The starting design is a 121-residue nanobody with no well-defined position on its target, a helix-turn-helix type 11 domain-containing protein from Candidatus Woesearchaeota.

Target sequence: MGQRDIIDFLKRSRSKWFNASEIASKLNLSVGSVLACLRRLRKSKLIDFRSQMTKAGMVYKNVFVYKFRKPK

Starting nanobody: QVQLQESGGGLVQAGGSLRLSCTYSGQTSSIQFLGWFRQAPGKERETVATIIVGEGIIQYADAVKGRFTISRDNAKDTVYLEMNSLKPEDTAVYYCASSPNIDYAVIEFNWGQGTQVTVSS

The predicted pose of the binder on its target:
Amino acid sequence: MGQRDIIDFLKRSRSKWFNASEIASKLNLSVGSVLACLRRLRKSKLIDFRSQMTKAGMVYKNVFVYKFRKPK
Amino acid sequence: QVQLQESGGGLVQAGGSLRLSCTYSGQTSSIQFLGWFRQAPGKERETVATIIVGEGIIQYADAVKGRFTISRDNAKDTVYLEMNSLKPEDTAVYYCASSPNIDYAVIEFNWGQGTQVTVSS
Repeated sequence: MGQRDIIDFLKRSRSKWFNASEIASKLNLSVGSVLACLRRLRKSKLIDFRSQMTKAGMVYKNVFVYKFRKPK
Repeated sequence: QVQLQESGGGLVQAGGSLRLSCTYSGQTSSIQFLGWFRQAPGKERETVATIIVGEGIIQYADAVKGRFTISRDNAKDTVYLEMNSLKPEDTAVYYCASSPNIDYAVIEFNWGQGTQVTVSS
């Protein structure tokens, strides 16, 4: 489960960045499962990721967003 | 708990350069994420550059790619931001931040107090 489904989802929308909650919702998976797979994909350098700031009241929080990594 | 202290800000002419330093202390072995962020007057805080400790993965905001360089000196517990070809739109308070975890969906940062960078035309 998991890793291939996430890669294929990101490939279908390769111009967009997604957070883990969005991926989980689209694939009907738990956020925890998605985060575990994203960690493996990130460490294997199969996806791009970056920090995205979000604001809740007066507090700035980090959310990582993920995108299909184009081959060189 | 991690404490962060920025330094190196100041006034510089457009086209100039500055190097910011951020020294971190405390439970520094727990740090998995370090980054530089900035906030201009009347604007939201935004990401400038980040580094994933361990993997050494570095990311830059599009607006600073090719002009700014983030680096880390493990021996000195310091992260740097080398800023070249500065523009007036780079004027902001620059913040250093750390996080002990990158595997959660939403994480609060440990923030420094900020250093002012002002770029005059």

The structures here are computed rather than measured, and every verdict on binding is a prediction drawn from a modeled interface. Numbering runs sequentially along each chain, not by an antibody scheme. Changes are always in the binder, and each variant is built on and compared with the baseline, the best design so far.

What do I52R in CDR2 and F109P in CDR3, two sites with no established contacts, do to complex formation? It is predicted to be disfavored. The variant has no reliable placement either. A new charge or a stiffened backbone could be responsible, but the two cannot be separated.

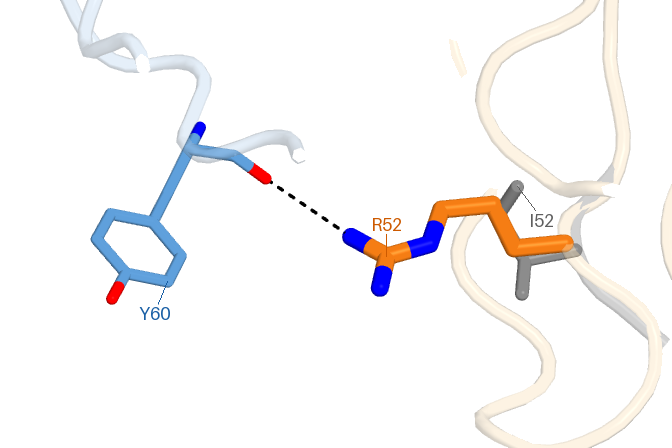
I52R near target Y60, with the old binder laid onto the new pose, the old side chain in gray, the new one in orange and target residues in blue. The close-ups each come from a single predicted structure, whose polar contacts are dashed; the text follows the consensus of the predictions, so the two can differ.

After F33I in CDR1 and E108D in CDR3, neither with a known partner, how well does the nanobody bind? Probably less well than before. Both side chains shrink, but the binder's position stays uncertain and no contact explains the decline.

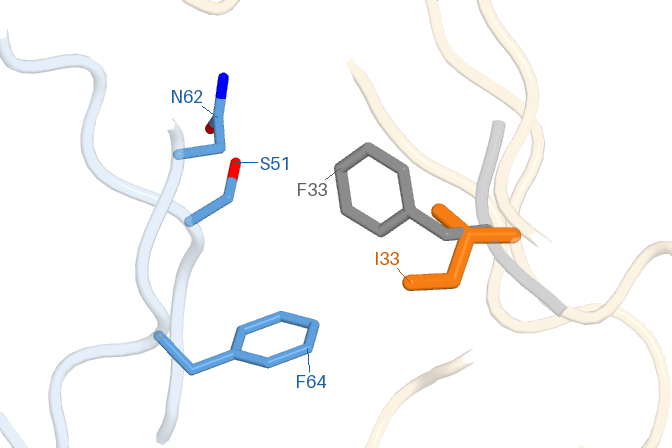
F33I with target S51, N62 and F64.

Is complex formation favored or disfavored by Y104I and E108F, at CDR3 sites with no defined contacts? Neither, by prediction. Moving the aromatic ring along the loop and removing a negative charge leaves the docking unresolved.

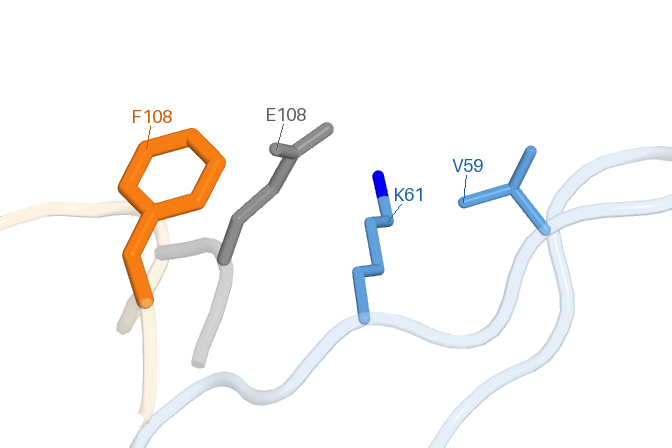
E108F with target V59 and K61.

Does replacing two isoleucines without assigned partners, through I52R and I107H, enhance binding? No, it is expected to reduce it. No trustworthy complex emerges. Both variants carrying I52R fare worse, which casts suspicion on arginine there without isolating it.

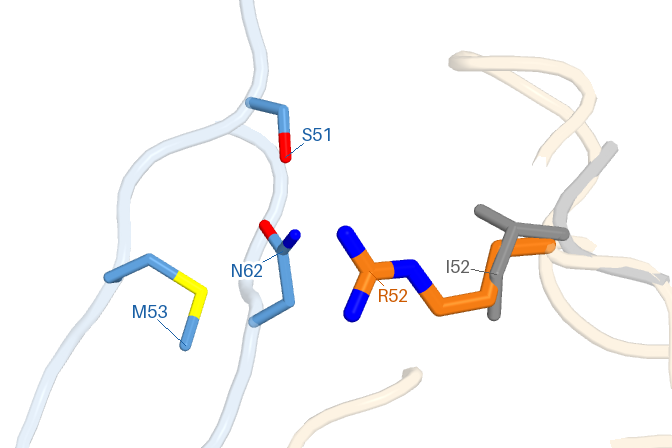
I52R with target S51, M53 and N62, the old binder laid onto the new pose.

How do I52Y and V106I, whose original residues have no firm contacts, look for binding? Unremarkable, with predicted binding unchanged. Both add bulk, yet the nanobody still finds no settled site.

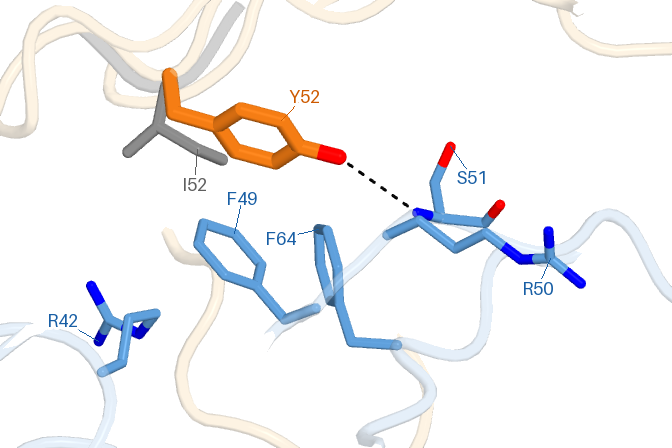
I52Y with target R42, F49, R50, S51 and F64.

What happens to complex formation with D103E and E108L, at two CDR3 acids with no known partners? It is predicted to be about the same. Contacts do appear: E103 forms a salt bridge with target R39, and L108 rests against target K61. An acid suits that arginine, but the pair brings no net gain and is not kept.

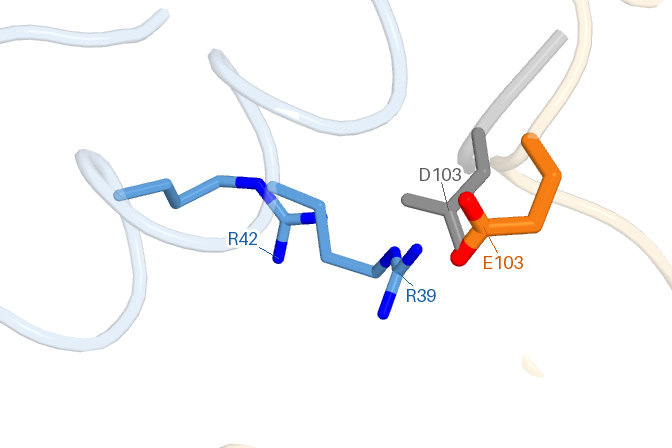
D103E with target R39 and R42.

With I57W in CDR2 and I102Y in CDR3, neither site yet anchored, how well does the nanobody bind? Probably about as well as before. The large rings offer more surface for packing but produce no dependable interface.

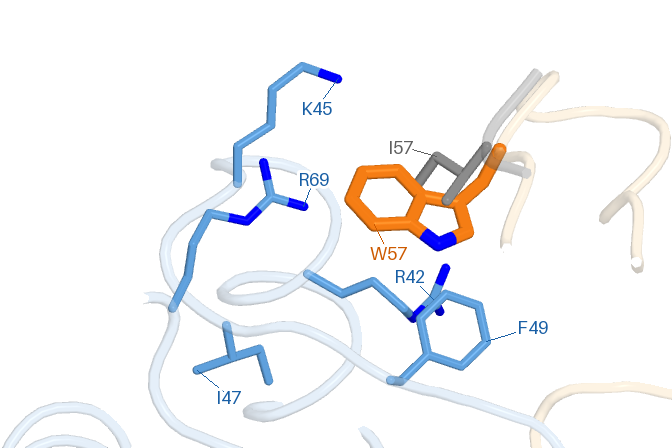
I57W with target R42, K45, I47, F49 and R69.

Do I57M and D103G, again at residues without clear contacts, favor or disfavor the complex? They are predicted to disfavor it. The placement remains in doubt. Glycine removes an acid and loosens the loop, which might matter, though methionine could share the blame.

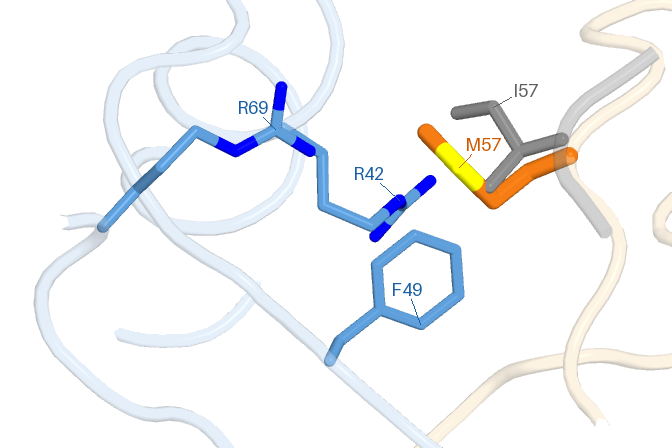
I57M with target R42, F49 and R69.

Do I102V and A105D, at CDR3 sites with no established partners, enhance binding? No, predicted binding is unaltered. V102 lies against target F64 and D105 hydrogen-bonds to target S21. Both pairings make chemical sense, but they are not enough to displace the baseline.

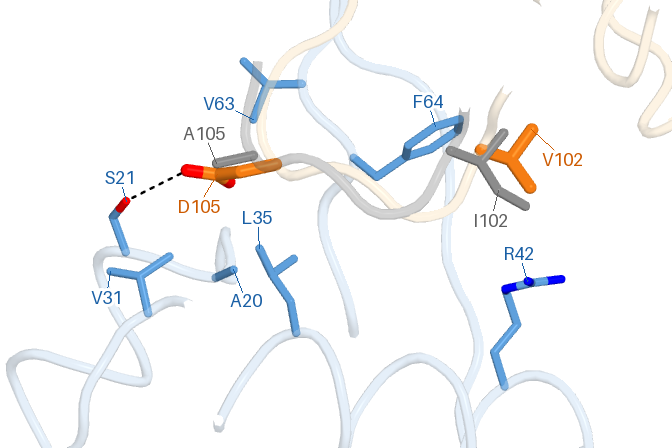
A105D and I102V with target A20, S21, V31, L35 and F64.

How do Y104W and F109S look, given that neither original ring has a defined contact? They are expected to make little difference. W104 packs against target L35, while S109 only grazes target N62. These contacts yield no overall advantage.

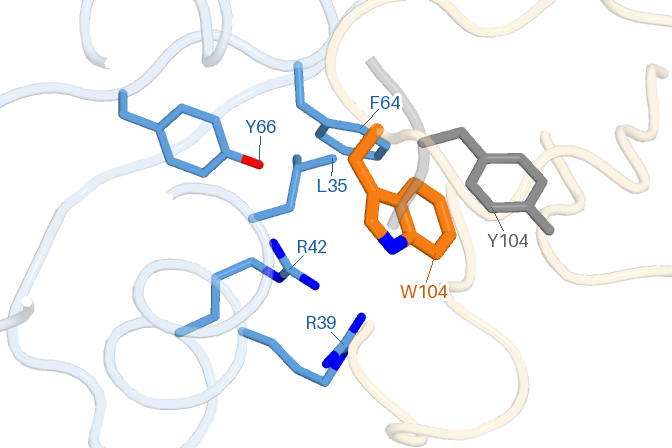
Y104W with target L35, R39, R42, F64 and Y66.

What is the effect of Y104S with A105D, at neighboring sites with no known contacts? Complex formation is predicted to be unaffected. This time the binder has no convincing position, so aspartate at 105 does not by itself guarantee one.

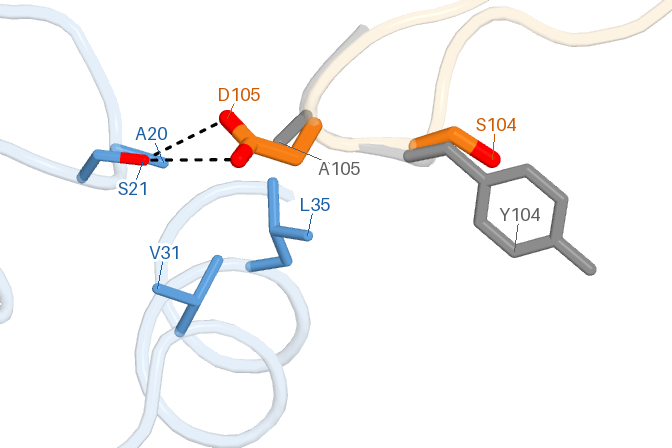
A105D and Y104S with target A20, S21, V31 and L35.

After A105Q and I107F, where the baseline has no firm contacts, how well does the nanobody bind? Probably much as before. Neither the longer polar side chain nor the ring settles the loop on the target.

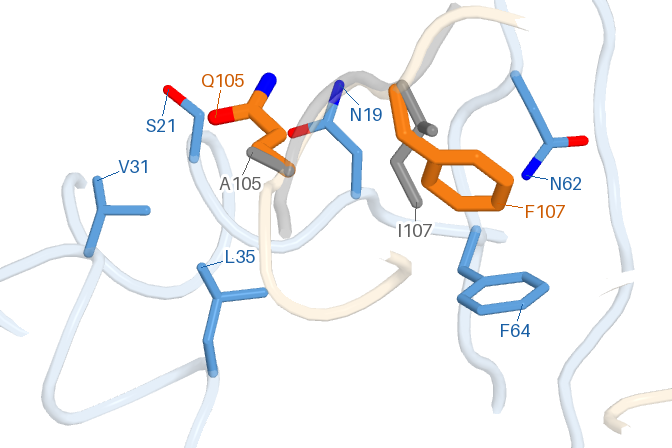
A105Q and I107F with target N19, S21, V31, L35, N62 and F64.

Is the complex favored or disfavored by Q59I in CDR2 and I107E in CDR3, both without assigned partners? Disfavored, according to the prediction. No reliable arrangement appears. As with histidine earlier, a polar residue at 107 accompanies a decline, though each comes with another change.

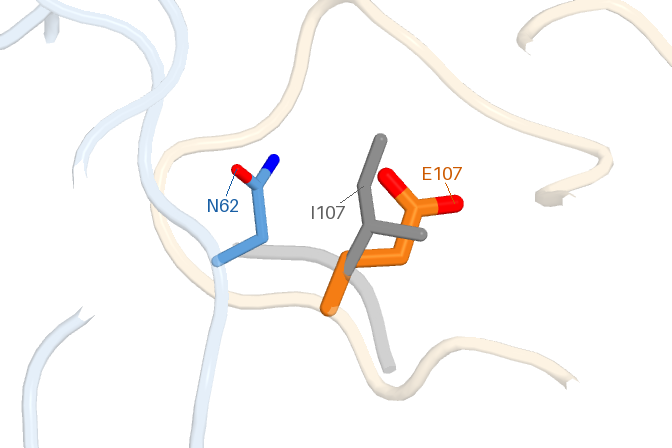
I107E with target N62.

Does combining F33L and A105D, two sites still without defined contacts, enhance binding? Yes, it is predicted to, and this variant becomes the baseline. L33 packs against target S51, and D105 hydrogen-bonds to target S21, whose hydroxyl is a natural donor for a carboxylate. A105D brings no gain in its two earlier pairings, so leucine or the combination may be what matters.

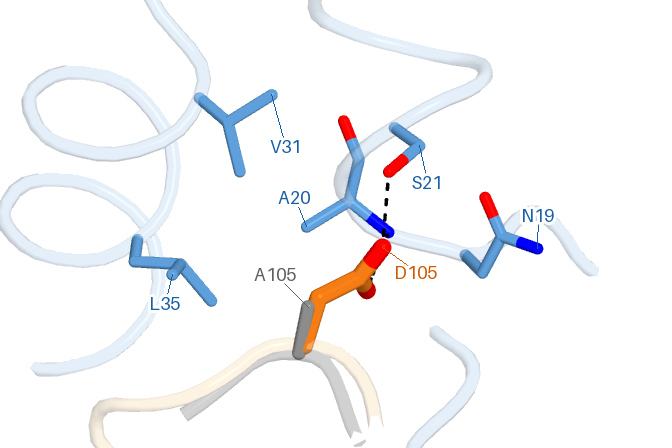
A105D with target N19, A20, S21, V31 and L35.

In this baseline, binder E108 lies against target V59 and K61, and binder F109 against target M53, Y60, K61 and N62. How do E108D and F109L look for binding? Very promising: predicted binding improves greatly, and both changes are carried forward.

D108 packs against K61 and now forms a salt bridge with it, while L109 keeps K61 and N62. Elsewhere, binder L33 moves from target S51 to F64, and the binder's framework Q39 packs on and hydrogen-bonds to target Y60. Binder E44 stops packing on target K55, as does binder I52 on target R50. The smaller side chains may let the nanobody reseat along the target's strands. Neither change can take sole credit, and E108D earlier belongs to a poorer variant.

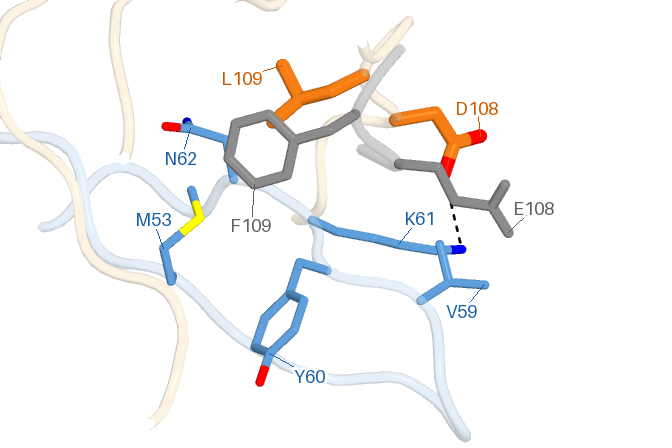
F109L and E108D with target M53, V59, Y60, K61 and N62.

Binder I52 now packs on target F49 and F64. Binder I107 packs on target N62 and F64 and shares a backbone-to-backbone hydrogen bond with N62. What do I52Y and I107M do to complex formation? It is predicted to be strongly disfavored, so the baseline stays.

The binder loses its defined position. Tyrosine may crowd the aromatic patch, and flexible methionine may support the backbone pairing less well than β-branched isoleucine. I52Y appears earlier in a neutral variant, but that baseline has no settled interface to lose.

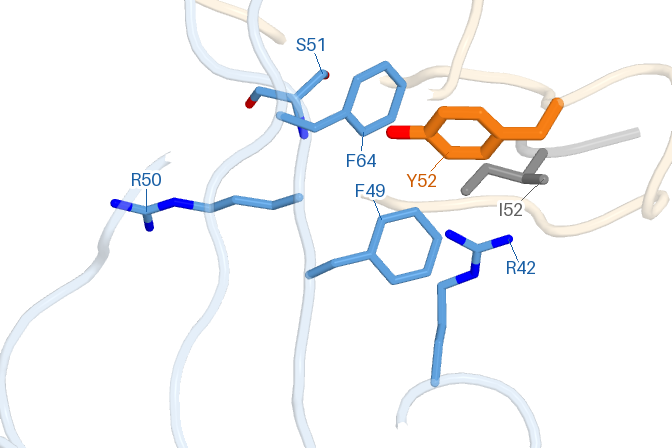
I52Y with target R42, F49, R50, S51 and F64.

Binder I102 packs on target R42 and F64, while binder Y104 only brushes target L35. After I102V and Y104K, how well does the nanobody bind? Probably better than before, and this becomes the baseline.

V102 keeps F64 but gives up R42, against which binder I57 now packs. K104 is as marginal to L35 as tyrosine was. Binder Q39 loses its packing on target Y60, and binder Q59 its hydrogen bond to the backbone of target F49. The smaller valine may make room around R42, but the contacts do not clearly explain the gain or say which change provides it.

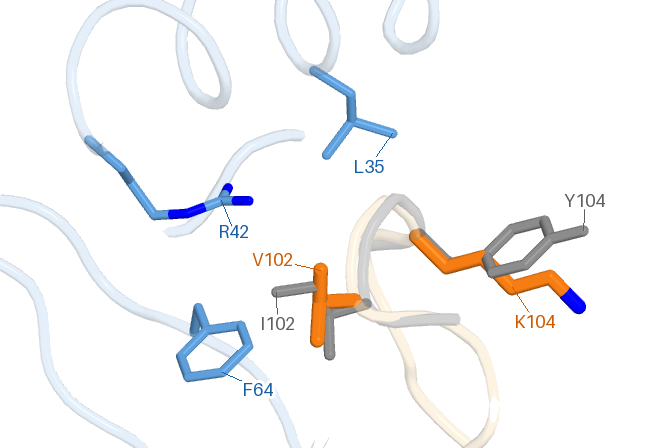
I102V and Y104K with target L35, R42 and F64.

Binder L33 rests on target F64, and binder L109 on target K61 and N62. Is complex formation favored or disfavored by L33R and L109I? Heavily disfavored in the prediction, and neither is kept. The docking becomes uncertain again. Arginine puts a long, charged side chain at a hydrophobic contact on an already basic target, a plausible cause, although isoleucine's different branching could also hurt.

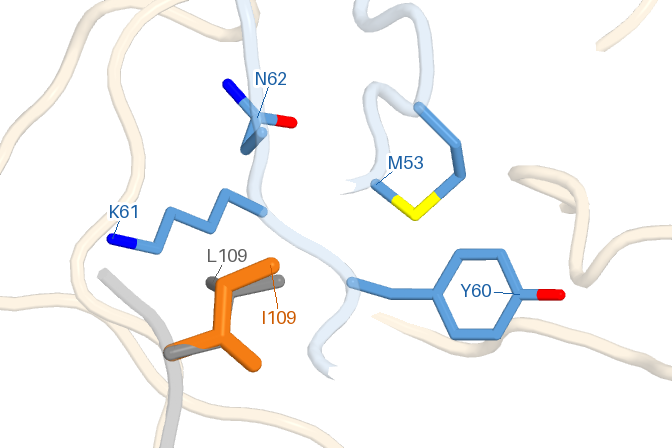
L109I with target M53, Y60, K61 and N62, the variant laid onto the earlier design's pose.

Binder L33 contacts target F64, and binder D103 packs on target R39 and forms salt bridges with R39 and R42. Do L33I and D103R enhance binding? No, they are expected to reduce it sharply.

I33 still reaches F64, but R103 brings a positive charge close to R39 in place of the salt bridges. Binder L109 gains packing on target M53, while binder E44 loses packing on target Y60, binder I57 loses R42, and binder T47 loses its hydrogen bond to target S51. Charge reversal is the likeliest cause, consistent with the neutral D103E variant and the poorer D103G one. Isoleucine at 33 is not cleared, since it also appears in an earlier decline.

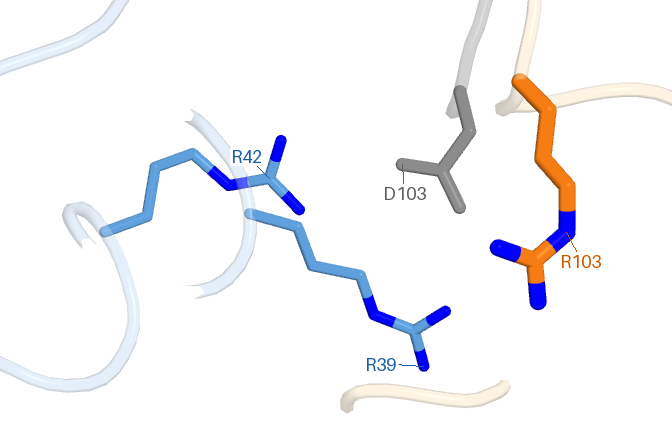
D103R with target R39 and R42.

The best design overall carries F33L, I102V, Y104K, A105D, E108D and F109L. It is predicted to bind far better than the starting nanobody, with a confidently modeled interface.

Final sequence: QVQLQESGGGLVQAGGSLRLSCTYSGQTSSIQLLGWFRQAPGKERETVATIIVGEGIIQYADAVKGRFTISRDNAKDTVYLEMNSLKPEDTAVYYCASSPNVDKDVIDLNWGQGTQVTVSS

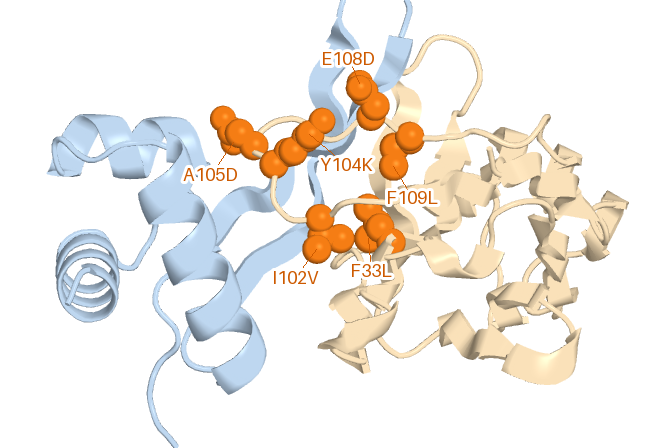
The whole final complex, with the target in pale blue, the binder in pale orange and the side chains that differ from the start as orange spheres.

The predictions favor a binder that meets this target's basic residues with acids. Binder D103 pairs with R39 and R42 on the target's helix, binder E55 with R42, binder D108 with K61, and binder E44 with K55. Another acid, binder D105, hydrogen-bonds to target S21 and the backbone of A20.

On the target's strands, they favor medium-sized aliphatic side chains. Binder L33, I52, V102 and I107 gather around target F64, with binder I52 and I57 covering target F49. I107 also pairs its backbone with target N62, and binder L109 lies against N62 and K61. The nanobody's framework completes the interface: F37 and W111 pack on target M53, T47 hydrogen-bonds to target S51, and Q39, E44, R45 and W111 engage target Y60. Binder position 104 contributes little direct contact and appears tolerant.

The predictions argue against arginine at binder positions 33, 52 and 103, against losing the acid at 103, and against polar residues at 107. Once the interface is established, they also discourage replacing the isoleucines at 52 and 107 together. Because every change comes paired with another, these preferences are inferences about combinations rather than isolated effects of single residues.